A phenylalanine on a helix of the ion transport peptide from Cucujiformia sat at the heart of this site, with three aromatic side chains of an antibody Fv gathered around it. Every structure and every outcome here came from prediction, and nothing was measured.

The target sequence was: MSHRSSQSVRSTQAVWVCMALALVLQITSGSPANRSPLLSHHLAKRSFFDLQCKGVYDKSIFAKLDRICEDCYNLFREPSIHSLCRSQCFSTKYFKGCVESLLMVEDWPKFEKMIDYLAK

The starting antibody was: VH: QVQLQQSGPRLVRPSQTLSLTCAISGDSVSNNYFSWSWIRQSPSRGLEWLGRTFYLNRWHNDYAVSVKSRITVNPDTSRNQFTLQLNSVTPEDTALYYCARTRAFVIPDGYRPGEYWGQGTLVTVSS VL: QSALTQPASVSGSPGQSITISCTGTSSNIYISRYVNWYQQHPDKAPKVLLYEISKRASGVSSRFSGSKSGNTASLTISGLQAEDQADYHCSSYAFPRKVVFGGGTKLTVL

Co-folded model of the target and the binder:
């Protein structure tokens, strides 16, 4: 399935609302379908270590946090946002800023626990 | 044509609330392609963004740190307008106040052209 | 004072090119695609010249161009004309959800 989160934007009109965007983000859509599960897992786990995450790797938690950064990039359309959002295992001000920009600040305690699990 | 018509008092005493209204024609305040902003201008501070309101599933507000404890921006869908309330004003709040239709950054459908500013209202805060 | 720094004034002669700078930080210029420039003549509301760093608003002459490098956005006016004499303001969408303005630049055409 090649229709991942960037592809899951279904609206071509003004009616594409934050509710639809928020629901897609909370459902945690999958990654590009063209990669093998084993290779994708290896690349994700390598990214976990490259981002200096020092806690416990969890594929589902890592993917959810990485999705926030991807959606933030799509919102700001600036390449540096994605890497800044992910940096230091999602623990910098850029990750929280992205959560705020996506109108998901009510979920911050949940994200904070996820970050602690990956980072510590 | 989209037009923003401002109204409100031009003189406000210190400690009172400054209230301004921006009436919209040619668009809807609930149009989620845009945000509805207040900006003020003074010789000492230049242009200063005060805040905005916008609709995306529900009404949201963003306010400048410098005024966030005193400001409220409210939409009025029945009258197709939005208002500024600034509490506890001082002479430093004397400025030319503008309303504007500005971009809706949050919607990833991209920028829609058509930023429009109201005519401006000079508000003097004087004791 | 202003979150974005602009020179207070610049001047030039007709036909010359001038550049007005707008300097900020990582969070309000470097990572922001949403830098605008406004022209303001006396006793009038600001009018959008450029949006998204370098895109011209409808009806704006190609003499106006914009760029960004690092923490600095720039407005360049080529072929300076008398009617370009005005105040110029930059703004940016400051991460995560705020808007900031520069202090403004008075352009004098000699």
């Amino acid at each position: 399935m090649s229709h991942r989160s960037s592809q899951s934007v279904r609206s071509t009109q003004a009616v594409w609302v934050c509710m639809a965007l928020a629901l897609v983000l909370q459902i945690t859509s999958g990654s590009p379908a063209n990669r093998s599960p084993l290779l994708s897992h290896h690349l994700a786990k390598r990214s976990f270590f490259d981002l200096q995450c020092k806690g416990v790797y969890d594929k589902s938690i890592f993917a959810k946090l990485d999705r926030i950064c991807e959606d933030c990039y799509n919102l700001f359309r600036e390449p540096s946002i994605h890497s800044l959002c992910r940096s230091q295992c999602f623990s910098t001000k850029y990750f929280k800023g992205c959560v705020e920009s996506l109108l998901m600040v009510e979920d911050w305690p949940k994200f904070e626990k996820m970050i602690d699990y990956l980072a510590k | 044509q989209v037009q923003l018509q401002q109204s409100g008092p031009r003189l406000v005493r210190p400690s009172q609330t400054l209230s301004l209204t921006c009436a919209i024609s040619g668009d809807s305040v609930s149009n989620n392609y845009f945000s509805w902003s207040w900006i003020r201008q003074s010789p000492s501070r230049g242009l200063e963004w005060l805040g905005r309101t916008f609709y995306l599933n529900r009404w949201h507000n963003d306010y400048a740190v410098s005024v966030k404890s005193r400001i409220t921006v409210n939409p009025d869908t029945s009258r197709n307008q939005f208002t500024l309330q600034l509490n506890s004003v001082t002479p430093e709040d004397t400025a030319l106040y503008y309303c504007a239709r500005t971009r809706a950054f949050v919607i990833p459908d991209g920028y829609r052209p058509g930023e429009y500013w109201g005519q401006g209202t000079l508000v003097t805060v004087s004791s | 004072q202003s979150a974005l720094t602009q020179p207070a004034s610049v001047s030039g002669s007709p036909g010359q090119s001038i550049t007005i700078s707008c300097t900020g930080t990582s969070s309000n210029i470097y990572i922001s695609r949403y830098v605008n420039w406004y022209q303001q003549h006396p006793d009038k509301a600001p009018k959008v010249l450029l949006y998204e760093i370098s895109k011209r608003a409808s009806g704006v002459s190609s003499r106006f161009s914009g760029s960004k490098s690092g923490n600095t956005a720039s407005l360049t006016i080529s072929g300076l004309q008398a009617e370009d004499q005005a105040d110029y303001h930059c703004s940016s969408y400051a991460f995560p959800r705020k808007v900031v303005f520069g202090g403004g630049t008075k352009l004098t055409v000699l």

Residues are numbered sequentially along each chain, and the antibody's always carry VH or VL. That phenylalanine was target Phe76, and its partners were VL Tyr34, VL Tyr93 and VL Phe95. The heavy chain covered target Leu103 and formed a salt bridge to target Glu106.

We begin with VL P96W, which was predicted to be damaging relative to the start. In CDR-L3, the proline had rested on target Gly97 while its backbone hydrogen-bonded to target Ser101. With tryptophan, the complex could not be placed reliably. A glycine lets a partner come very close to a helix, so there was probably little room for an indole.

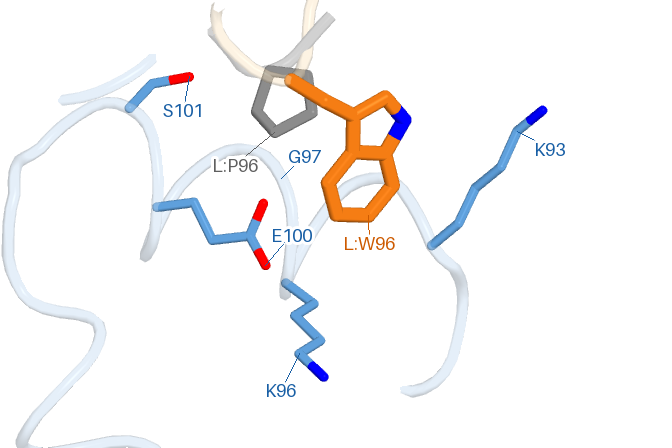
VL P96W is shown near target Gly97, Glu100 and Ser101, with the old side chain gray, the new one orange and target residues blue. In every panel, a dashed line is a polar contact in that particular model; the text goes by what most predictions agree on, which may be fewer bonds.

VL I31N gave a poorer predicted binder than the start. This CDR-L1 isoleucine had leaned against target Ile81, and the variant had no dependable structure. A polar amide was presumably a poor substitute beside a hydrocarbon side chain.

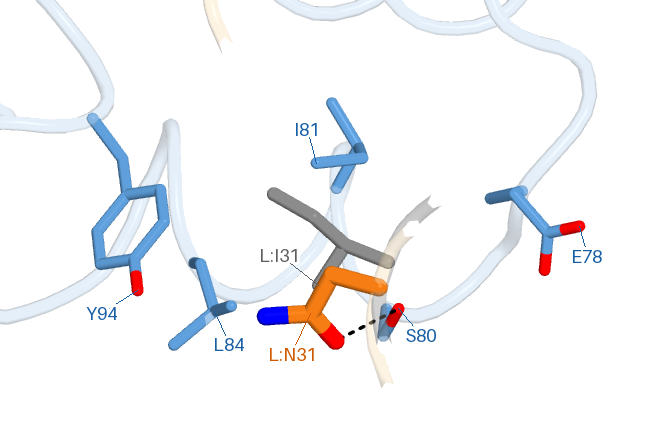
VL I31N is shown with target Ile81, Leu84 and Tyr94.

With VL R97K, the modelled interaction got weaker. The CDR-L3 arginine had lain against target Ser101 and hydrogen-bonded to the backbone of target Glu100, whereas lysine left the binding geometry uncertain. Positive charge alone seemed insufficient, perhaps because lysine lacks the broad, flat guanidinium group.

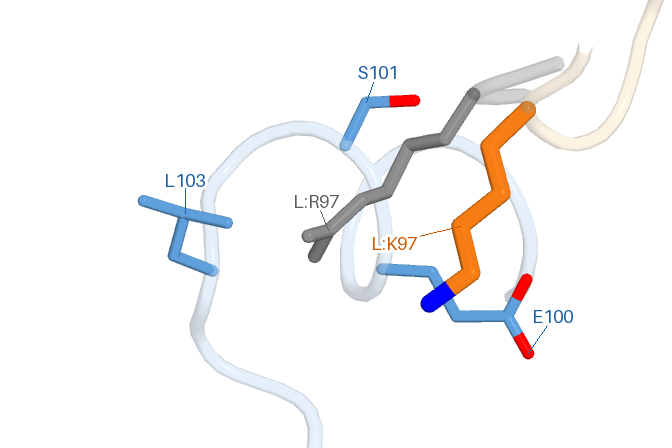
VL R97K is laid onto the earlier pose, beside target Glu100, Ser101 and Leu103.

The calculation disfavored VL P96K. No trustworthy arrangement replaced the proline's contacts with target Gly97 and Ser101. Lysine is long and flexible, and it may have cost the loop both its compact fit and its rigidity.

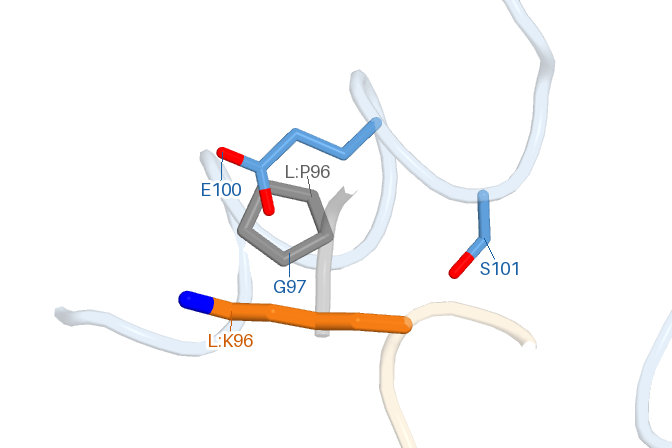
VL P96K is shown with target Gly97, Glu100 and Ser101.

VL R33N was predicted to be advantageous and became the current lead. In CDR-L1, the arginine had lain along target Arg77 and hydrogen-bonded to its backbone. Asparagine bonded to the backbones of both target Phe76 and Arg77, while VL Ile31 gained contact with target Glu78. The short amide plausibly suited this exposed main chain, and it avoided pairing two positive side chains.

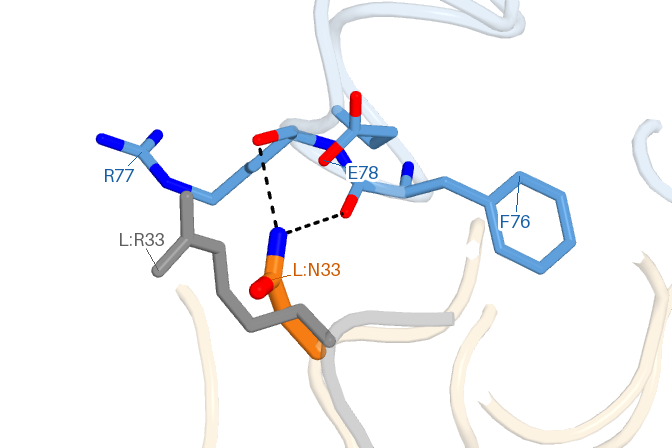
VL R33N is shown with target Phe76, Arg77 and Glu78.

On that background, VL P96L was expected to be a much weaker binder. In the current lead, proline touched target Gly97 and Glu100 and kept its backbone bond to target Ser101. Leucine yielded no convincing complex, suggesting that hydrophobicity could not stand in for the ring's shape.

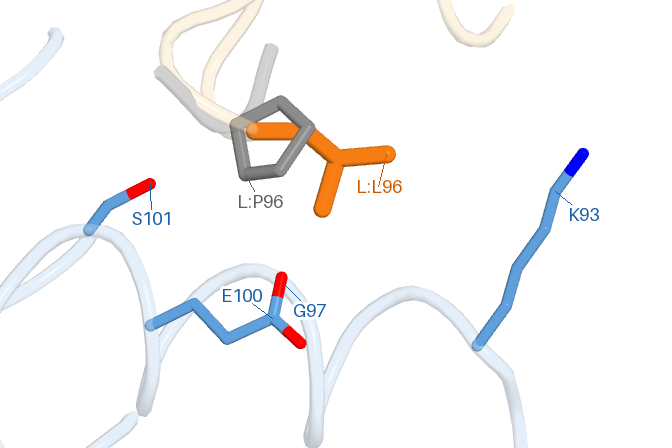
VL P96L is shown with target Gly97, Glu100 and Ser101.

VL R97D was strongly disfavored by the calculation. Arginine had touched target Glu100 and Ser101 and bonded to the former's backbone, but the aspartate variant could not be positioned with confidence. A short acid would likely lose that reach and be repelled by the glutamate.

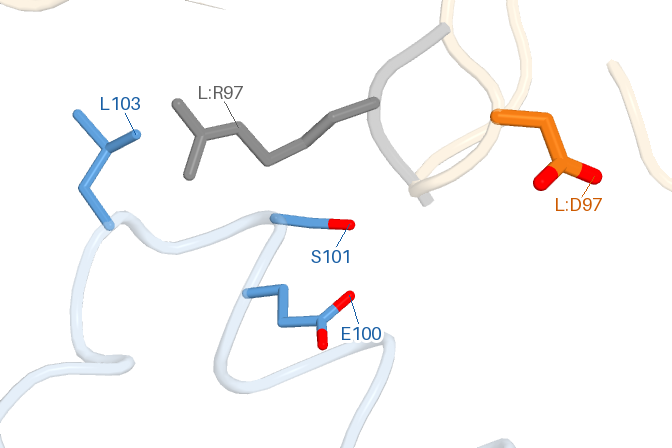
VL R97D is laid onto the earlier pose, beside target Glu100, Ser101 and Leu103.

VL F95W made a poorer predicted binder than the current lead. This CDR-L3 phenylalanine had nestled among target Phe76, Ile81, Tyr94, Gly97 and Cys98. Tryptophan kept those neighbors and added target Cys72, but the antibody shifted. Although VH Phe105 reached target Phe76, VH Phe54 left target Leu103, VL Ile31 left target Glu78, and VH Arg58 lost its salt bridge to target Glu106. The larger ring apparently fitted at the expense of contacts elsewhere.

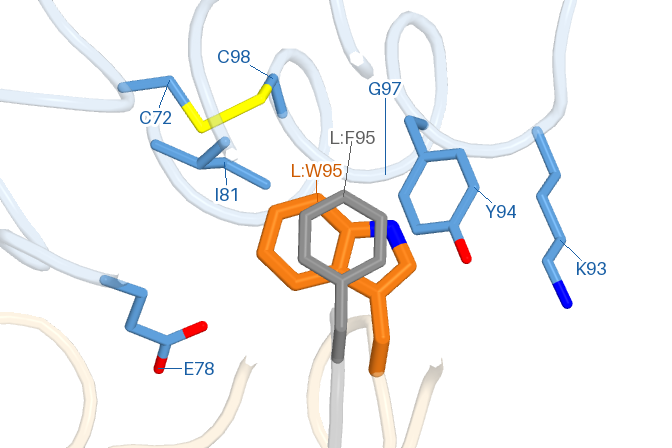
VL F95W is shown with target Cys72, Ile81, Tyr94 and Cys98, the old binder laid onto the new pose.

The modelled interaction also weakened with VL Y34R. The CDR-L1 tyrosine had pressed against target Phe76 and hydrogen-bonded to the backbone of target Leu75. Arginine produced no reliable placement, possibly because its charge was unwelcome beside these nonpolar residues.

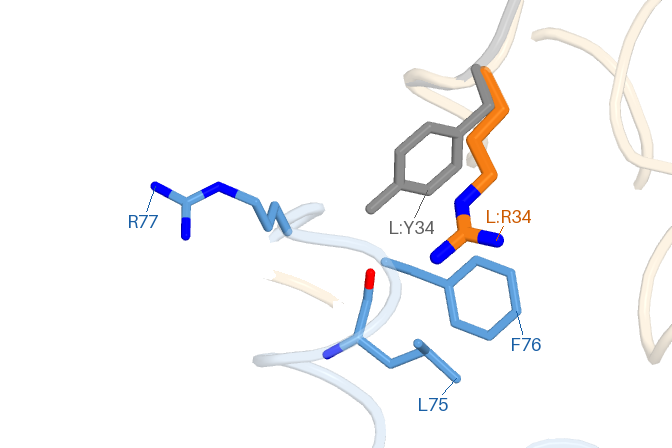
VL Y34R is laid onto the earlier pose, beside target Leu75, Phe76 and Arg77.

VL Y34L was favored by the calculation and joined VL R33N in the current lead. Leucine gave up the hydrogen bond to target Leu75 but stayed against target Phe76, so nonpolar contact seemed to matter more than the hydroxyl.

Its neighbors adjusted too. VL Ile31 traded target Glu78 for Tyr94. VL Asn33 settled against target Arg77 and now used its own backbone to bond with that of target Phe76. VL Arg97 lost its hydrogen bond to target Glu100. Some of the benefit may have come from this wider rearrangement.

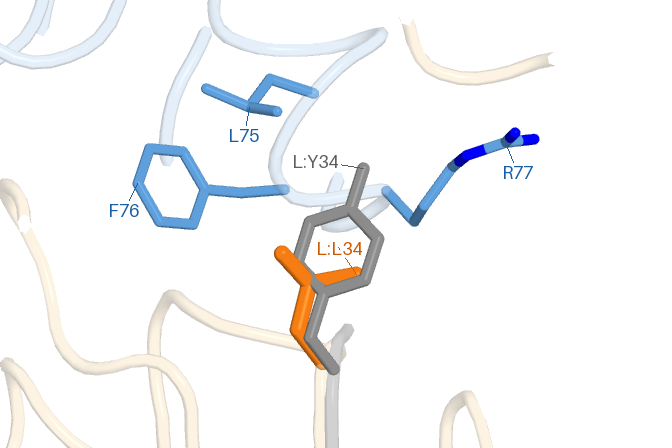
VL Y34L is shown with target Leu75, Phe76 and Arg77, the old binder laid onto the new pose.

VH D109Q was expected to be a stronger binder, and the mutation was carried forward with the other two. Both aspartate and glutamine at this CDR-H3 position only grazed target Arg77, so direct contacts did not explain the gain. VL Lys55, however, no longer sat close to that arginine, which may have eased repulsion between them.

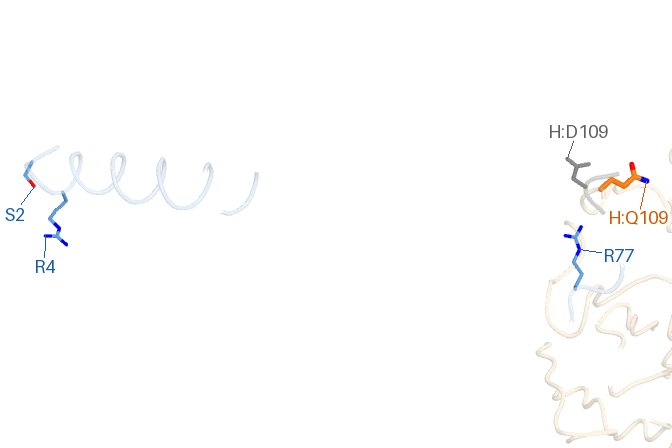
VH D109Q is shown with target Ser2, Arg4 and Arg77.

VL R97N was predicted to be severely damaging. Even without its hydrogen bond, arginine had still lain across target Glu100 and Ser101, and asparagine gave no credible docking. Taken with lysine and aspartate, this pointed to arginine's length and shape as the useful features.

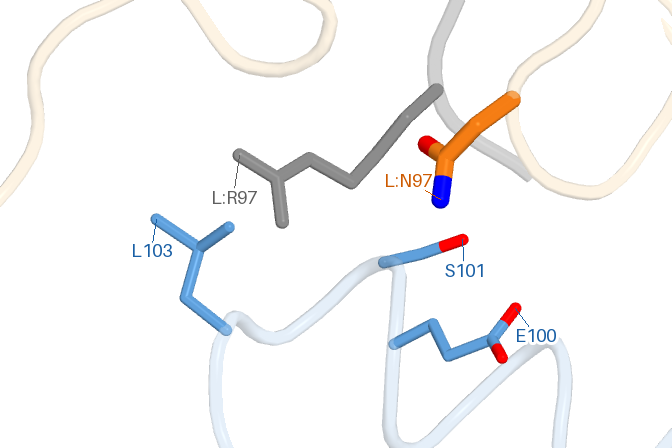
VL R97N is shown with target Glu100, Ser101 and Leu103.

With VL A94I, the modelled interaction got far weaker. Alanine had only brushed target Phe76, and isoleucine made no consistent target contact, while VL Arg97 actually regained its bond to the backbone of target Glu100. Those contacts did not account for the loss. One possibility was that a bulky, branched side chain strained CDR-L3.

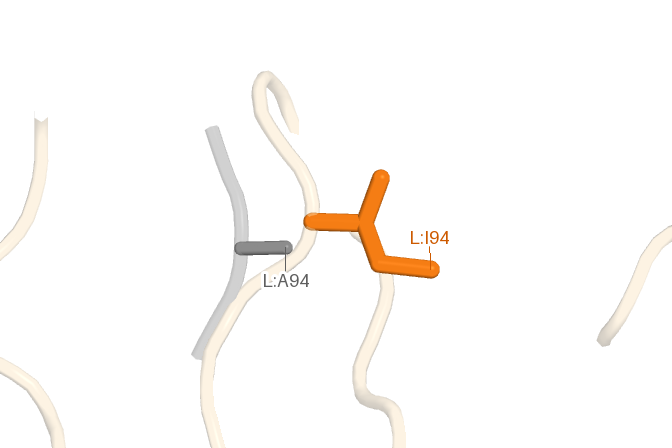
VL A94I is shown with the old binder laid onto the new pose and no target residue near enough to draw.

VH Q109Y was predicted to be tolerated, coming out about level with the current lead, which kept its glutamine. A glancing contact with target Arg77 gave way to no lasting contact at all, as one might expect at the edge of an interface.

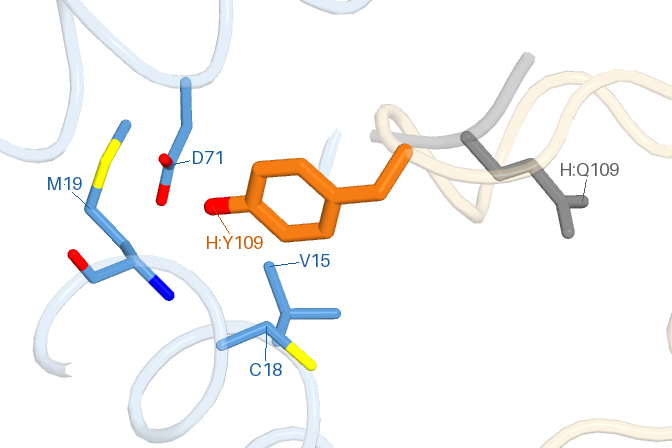
VH Q109Y is shown with target Val15, Cys18, Met19 and Asp71, the old binder laid onto the new pose.

The reversion VL N33R left the modelled interaction essentially unchanged, and asparagine stayed. Both residues touched target Arg77 and Glu78 and made the main-chain bond to target Phe76. Arginine lost the bond to the backbone of target Arg77 but turned a hydrogen bond with target Glu78 into a salt bridge. Meanwhile, VL Tyr30 met target Ser80, and VL Lys55 came close to target Arg77 again. Gains and losses may have cancelled, and asparagine's earlier advantage appeared to depend on its surroundings.

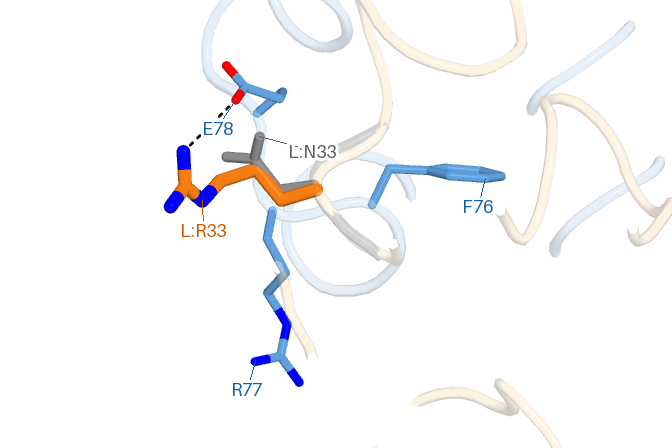
VL N33R is shown with target Phe76, Arg77 and Glu78.

VL I31Y was a far poorer predicted binder. Where isoleucine had touched target Tyr94, tyrosine also reached target Ile81 and Leu84. VH Phe105 gained target Ser101, while VL Asn33 lost its packing against target Glu78. These changes offered no clear reason for so large a drop, though the ring may have crowded the patch.

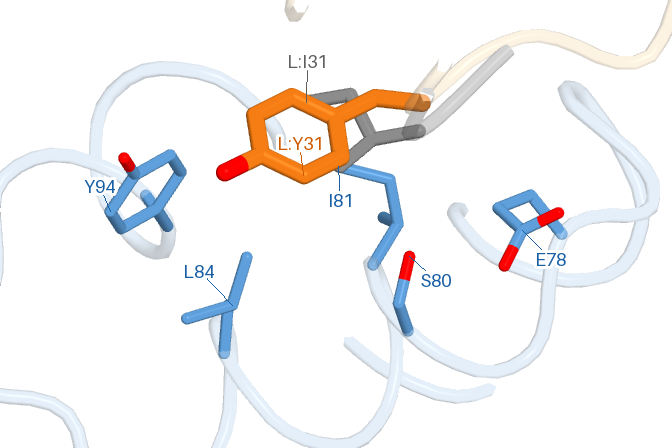
VL I31Y is shown with target Glu78, Ile81, Leu84 and Tyr94.

The best design overall was therefore VL R33N + VL Y34L + VH D109Q, a far better predicted binder than the start, with a confidently modelled interface.

Its sequence was: VH: QVQLQQSGPRLVRPSQTLSLTCAISGDSVSNNYFSWSWIRQSPSRGLEWLGRTFYLNRWHNDYAVSVKSRITVNPDTSRNQFTLQLNSVTPEDTALYYCARTRAFVIPQGYRPGEYWGQGTLVTVSS VL: QSALTQPASVSGSPGQSITISCTGTSSNIYISNLVNWYQQHPDKAPKVLLYEISKRASGVSSRFSGSKSGNTASLTISGLQAEDQADYHCSSYAFPRKVVFGGGTKLTVL

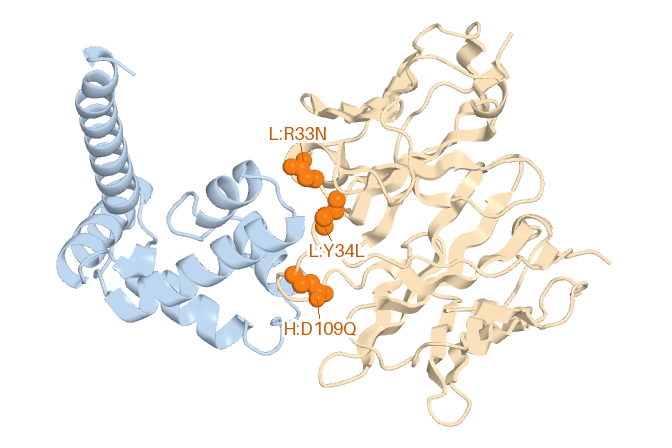
The whole final complex is shown with the target pale blue, the antibody pale orange and the side chains that differ from the start as orange spheres.

So what did this target want from a binder? In CDR-L3, the predictions favored VL Phe95 in the hydrophobic hollow beside target Phe76, compact VL Pro96 against target Gly97, and long VL Arg97 across target Glu100 and Ser101, with small VL Ala94 alongside. In CDR-L1, they favored medium-sized aliphatic side chains: VL Ile31 on target Tyr94, and VL Leu34 sharing target Phe76 with VL Tyr93. Between them, VL Asn33 supplied hydrogen bonds, although arginine did about as well there in the final setting.

Other contacts in the model were never tested by mutation. VH Phe54, VH Leu56, VH His60 and VH Val106 surrounded target Leu103, and salt bridges joined VH Arg58 to target Glu106, VL Glu52 to target Arg77, and VL Lys68 to target Glu78.

At the rim, the predictions preferred an uncharged residue to aspartate at VH position 109. They argued against extra bulk at VL positions 31, 94 and 95, against an amide at VL position 31 or arginine at VL position 34, and against every replacement tried for VL Pro96 and VL Arg97.